The starting design was a 90-residue helical minibinder set against a phosphohydrolase from Micrococcales. All structures and binding effects described here were computed rather than measured, and they may be mistaken.

Target sequence: MTDSRIDDPVVSAARAIATIAHRGQTDKLGQNYIEHPRRVAGCVSEPTEQAIAWLHDVLEDTDVTEHDLREAGIPDDVIAGVRLMTRSDDISDAQYYAAIAANPQVRAVKLADIADNTADWRVAQLDAPTRERLAAKYAKARAALGA

Starting binder sequence: MSSKKEKKVIIEFIKDIAEILMEKAPEHKPFIKFIRKRLERLPEGGEDPEDIIDLLAKVVKELVLLDEEDHEKLKKEFKELFKKMKKKKQ

The binder lay on a largely helical patch of the target, using its second and third helices and nearby loops. At the center, binder F31, I35 and V59 covered a hydrophobic surface formed by target A13, A16, I17 and I20. Binder F34 rested on target D68 and A72, and the backbone of binder F31 was hydrogen-bonded to that of A72. Salt bridges surrounded this core: binder K37 paired with target E71, binder R38 with target D63, binder E47 with target R23, and binder E62 with target R15 and R38. Each step mutated the binder and was compared with the working design, the best one up to that point.

The first step, K86L, replaced a lysine in the fourth helix that had no lasting contact with the target. The result was a large predicted loss of affinity. The leucine made no lasting contact either. Elsewhere, binder F34 gained target I17, while binder E62 lost target T19 and binder L63 lost its hydrogen bond to target S12. The effect was presumably indirect, perhaps through the binder's fold.

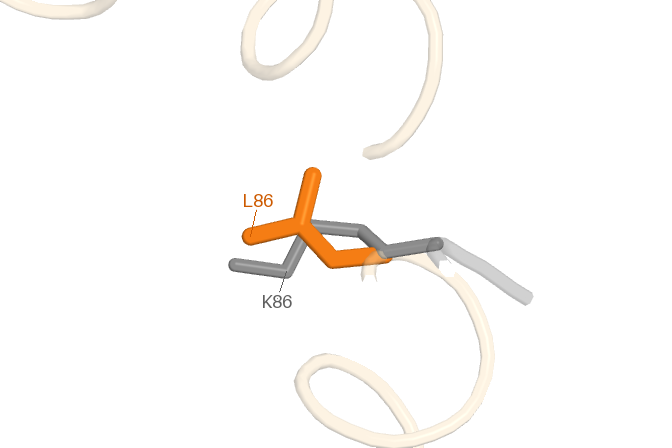
K86L, with no target residue near enough to draw; close-ups show the old side chain in gray, the new one in orange and target residues in blue. Dashes in these pictures mark polar contacts in a single prediction; the text goes by what most predictions agree on, which may be fewer bonds.

The second step combined P30H, L42E and L65E. Binder P30 had rested on target A72, L42 had grazed target R23, and L65 had lain against target R15. Together the mutations were expected to reduce affinity. H30 reached target G73 as well as A72, and E42 had no stable contact. E65 formed a salt bridge with R15 and a hydrogen bond to the backbone of target D7, but also sat near the negative side chain of D7. That repulsion may have offset the new bonds, although no single mutation could be blamed.

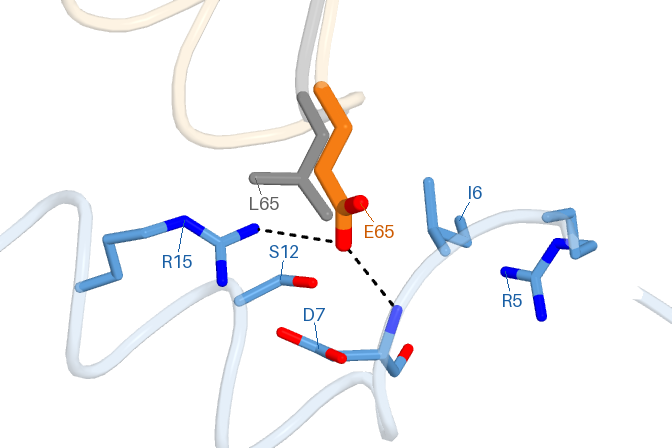
L65E, with target R5, I6, D7, S12 and R15.

Next, L65F alone put an aromatic ring in place of the loop leucine that touched target R15. Predicted affinity fell sharply. The phenylalanine kept R15 and added target R5 and I6, while binder K58 came close to the like-charged target R38. A bulky ring at this polar edge may have disturbed the neighboring interface, so broader contact did not mean a better fit.

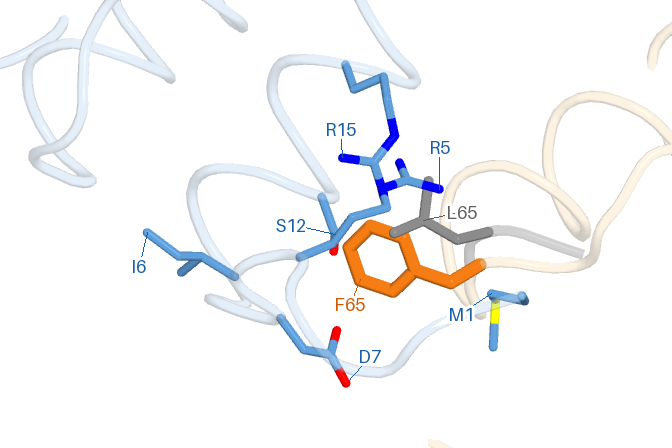
L65F, with target M1, R5, I6, D7, S12 and R15.

The fourth step introduced L42Q, E47T and E62W. Binder L42 had brushed target R23, and E47 had formed a salt bridge with it. Binder E62 had touched target R15, A16 and T19, with a hydrogen bond to R15 and salt bridges to target R15 and R38. A large predicted loss followed. Q42 and T47 only skimmed R23, and W62 lay on R15 and A16 without the polar bonds. Binder K58 and L63 also lost their contacts with target T19 and S12, respectively. Removing acids that faced target arginines was the likeliest cause, though the mutations were not separated.

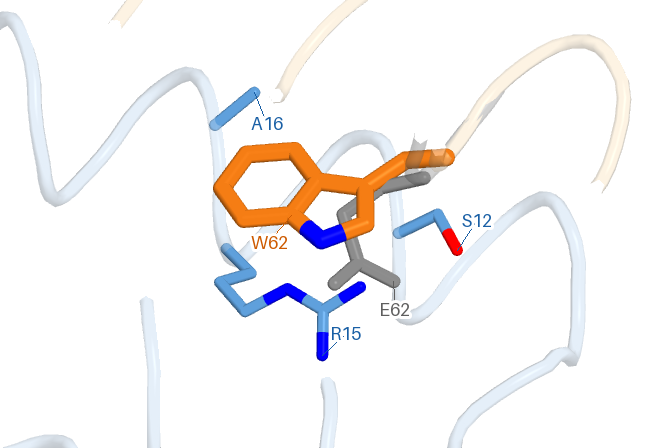
E62W, with target S12, R15 and A16 and the old binder overlaid on the new pose.

V64L enlarged a valine in the third helix that made no persistent contact with the target. It gave a predicted gain and was adopted into the working design. The leucine also stayed clear of the target, so contacts did not explain the gain. Leucine favors helices more than valine does and may have steadied the segment carrying binder E62 and L63.

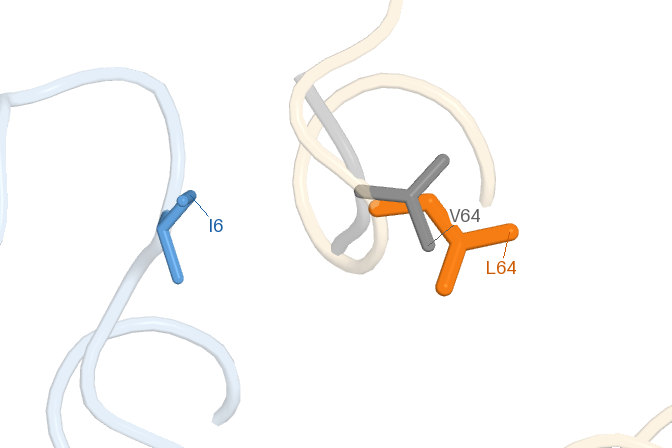
V64L, with target I6.

In the sixth step, L55S replaced the leucine lying against target R23. This was expected to reduce affinity greatly. The serine still touched R23 and even formed a hydrogen bond with it. An exposed hydrogen bond competes with water, and it probably could not make up for leucine's nonpolar cover of the arginine's carbon chain.

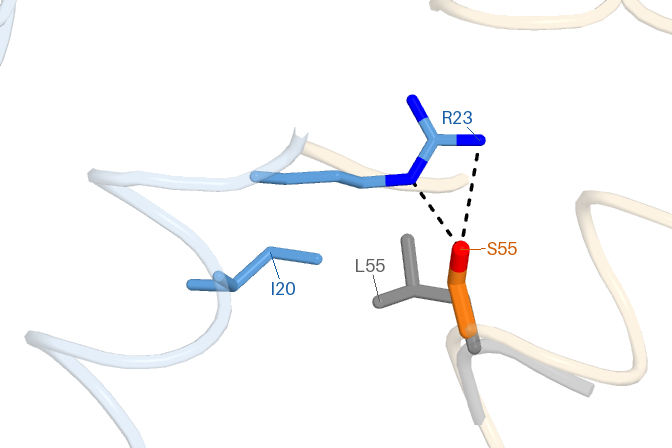
L55S, with target I20 and R23.

F34L removed the ring that, in the working design, spanned target I17, D68 and A72. The predicted loss was large. The complex could no longer be modelled reliably, so no contacts could be assigned to the leucine. The broad phenylalanine ring probably anchored the second helix in a way the smaller side chain could not.

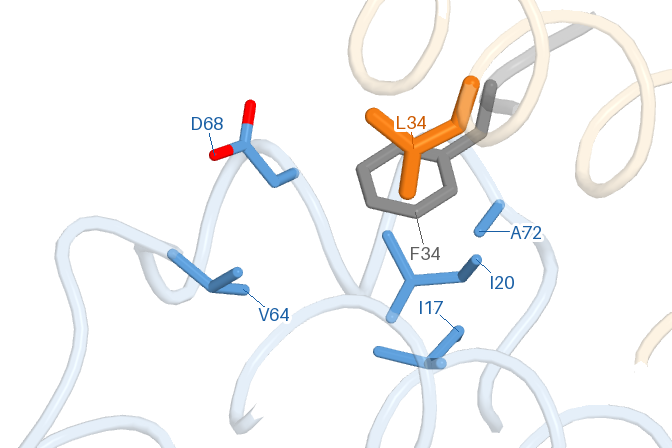
F34L, with target I17, I20, V64, D68 and A72.

The eighth step brought together R38N, L55I and L65M. Binder R38 had lain on target I20 while pairing with target D63, L55 had covered target R23, and L65 now rested on target D7. The set was expected to reduce affinity substantially. N38 lost the salt bridge and hardly reached I20, I55 stayed on R23, and M65 only grazed target R5, D7 and R15. Binder F34 gained target I20 and V64, but binder E62 and L63 lost packing. Shortening the arginine plausibly cost both charge pairing and nonpolar contact, although its share was not isolated.

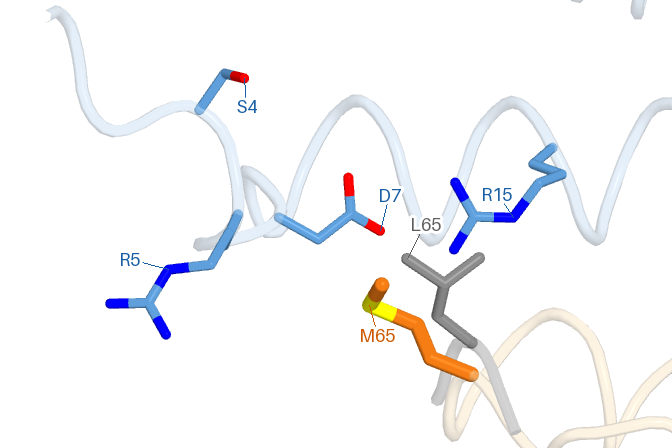
L65M, with target S4, R5, D7 and R15.

L55F, L63A and D67E followed. Binder L55 had contacted target R23, L63 had packed against target S12 and A16 with a backbone hydrogen bond to S12, and D67 had no regular partner. The combination produced a large predicted loss. F55 spread over target T19, I20 and R23, while binder E62 lost T19. A63 kept only the hydrogen bond, and E67 remained unpaired. Crowding at position 55, a gap at position 63, or both could have been responsible.

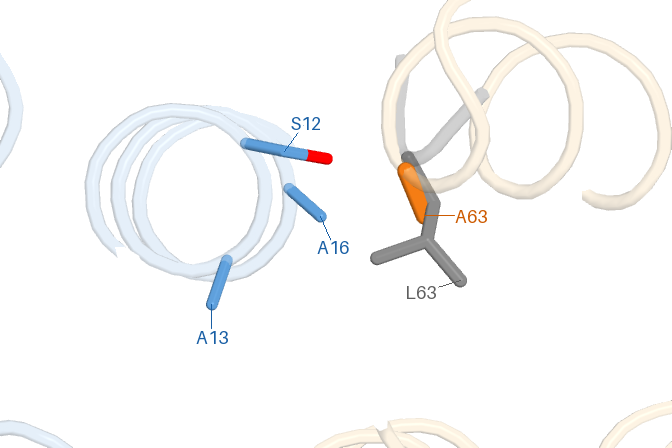
L63A, with target S12, A13 and A16.

The tenth step, L42M, altered a leucine at the fringe of target R23. Predicted affinity was essentially unchanged, and the working design kept its leucine. Methionine touched R23 just as lightly, as might be expected when similar nonpolar residues are exchanged at the rim.

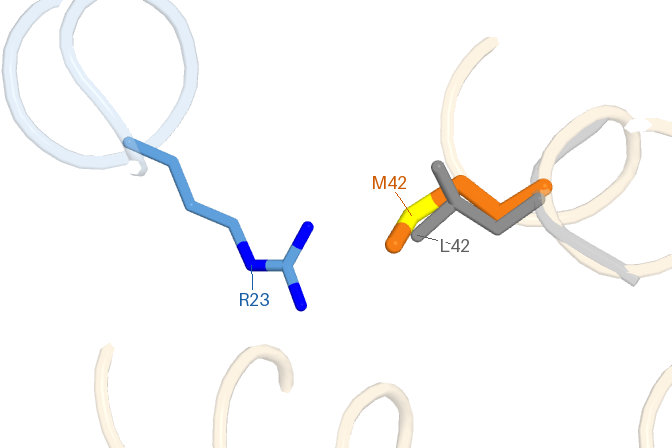
L42M, with target R23.

E19D, P30K and L65N were then made together. Binder E19 had no settled contact, P30 sat on target A72, and L65 sat on target D7. They were expected to enhance affinity, and all three were carried forward. D19 stayed away from the target, K30 covered target A72 and G73, and N65 lightly touched target D7 and R15. A small, neutral polar residue may have suited that mixed-charge edge better than the leucine, phenylalanine, methionine or glutamate seen earlier. No mutation could be credited alone, however, and H30 had made the same contacts as K30 in a design that fared worse.

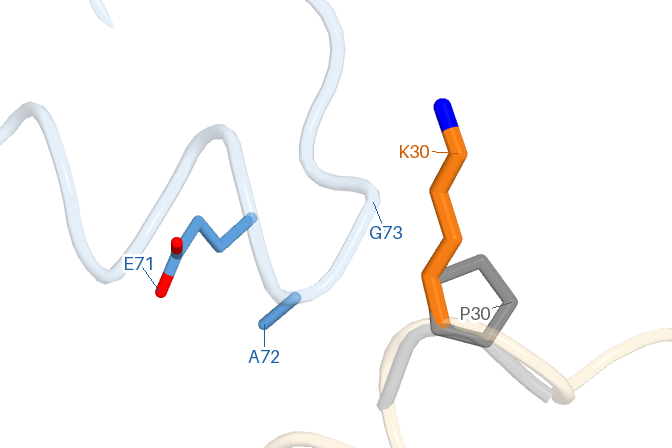
P30K, with target E71, A72 and G73.

The twelfth step was A25P, at a loop alanine with no sustained target contact. It brought a steep predicted loss. The proline did not engage the target, but the binder shifted, and binder K30, F31 and L63 lost target A72, I20 and A16, respectively. A second proline directly before binder P26 may have distorted the loop leading into the second helix.

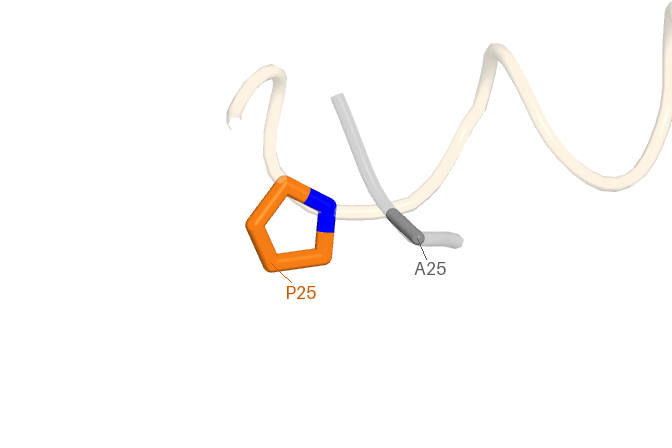
A25P, with the old binder overlaid on the new pose and no target residue near enough to draw.

L66M changed a loop leucine that had no stable hold on the target. It was predicted to be about neutral and was not retained. The methionine just reached target S4, a contact probably too marginal to matter.

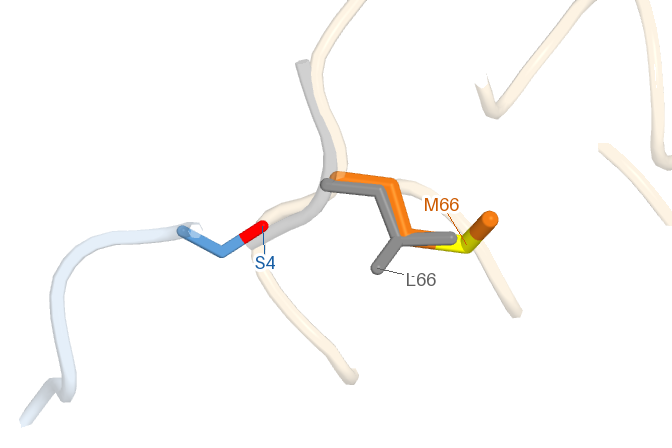
L66M, with target S4.

K37R replaced a lysine that by then only skimmed target E71. The expected affinity stayed about the same, so the lysine remained. The arginine formed a salt bridge with E71, but such a pairing at the edge of an interface may add little once the cost of displacing water is paid.

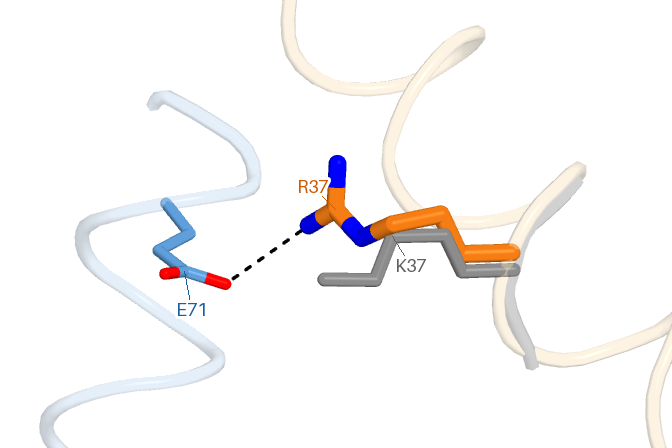
K37R, with target E71.

In the fifteenth step, I35L exchanged the isoleucine lying on target I20 for its isomer. A predicted gain resulted, and the mutation joined the working design. The leucine touched I20 more lightly, while binder F34 picked up target I17 and binder E62 lost target A16. Moving the side-chain branch away from the backbone may have favored the helix and let the neighboring ring settle onto the hydrophobic surface.

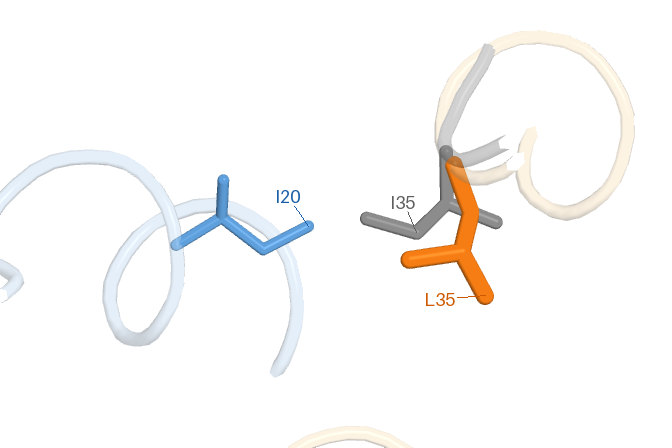
I35L, with target I20.

L66K placed a positive charge at the loop leucine that lacked a lasting target contact. There was no appreciable predicted change, and the mutation was left out. The lysine found no lasting partner either. Together with L66M, this suggested a tolerant position outside the interface.

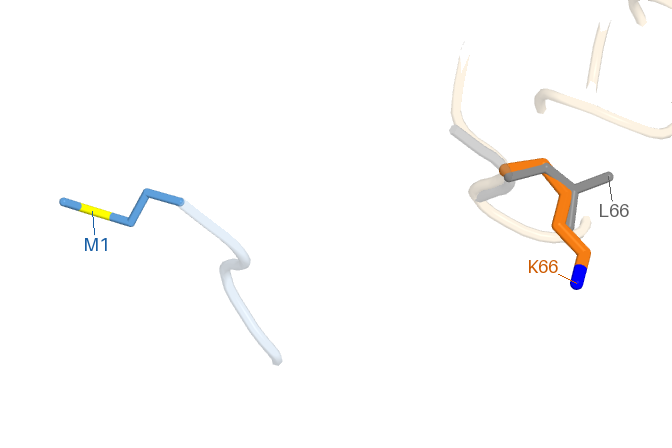
L66K, with target M1.

The best design overall carried E19D, P30K, I35L, V64L and L65N. It showed a large predicted gain over the start, and its interface was modelled with confidence.

Final binder sequence: MSSKKEKKVIIEFIKDIADILMEKAPEHKKFIKFLRKRLERLPEGGEDPEDIIDLLAKVVKELLNLDEEDHEKLKKEFKELFKKMKKKKQ

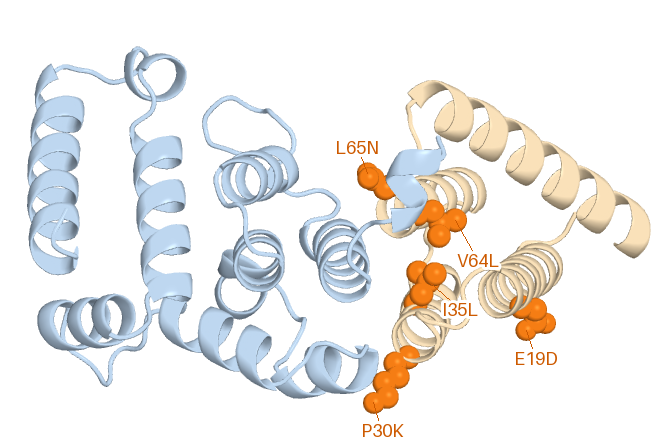
The final complex, with the target in pale blue, the binder in pale orange and side chains that differ from the start as orange spheres.

The predictions favored a hydrophobic center on target A16, I17, I20 and A72, covered by the rings of binder F31 and F34 and flanked by binder V59 and L63. The aromatic ring at position 34 and the leucine on target R23 at position 55 had the most direct support, while F31 and V59 were never varied. Around that center, the favored design kept acidic E47 and E62 facing target R23, R15 and R38, and basic residues at binder positions 37 and 38 facing target E71 and D63. Lysine and arginine served about equally at position 37, and the other pairings were disrupted only alongside further mutations.

The models also preferred leucine to β-branched residues at binder helix positions 35 and 64, and accepted a small polar residue at position 65. They argued against shrinking binder F34 or L55, placing a bulky ring at position 65, putting proline at position 25, or replacing the distant K86 with leucine. Added contacts and polar bonds at the rim were not enough to give a predicted gain, which came instead with modest mutations that preserved the central packing and the charge pairs around it.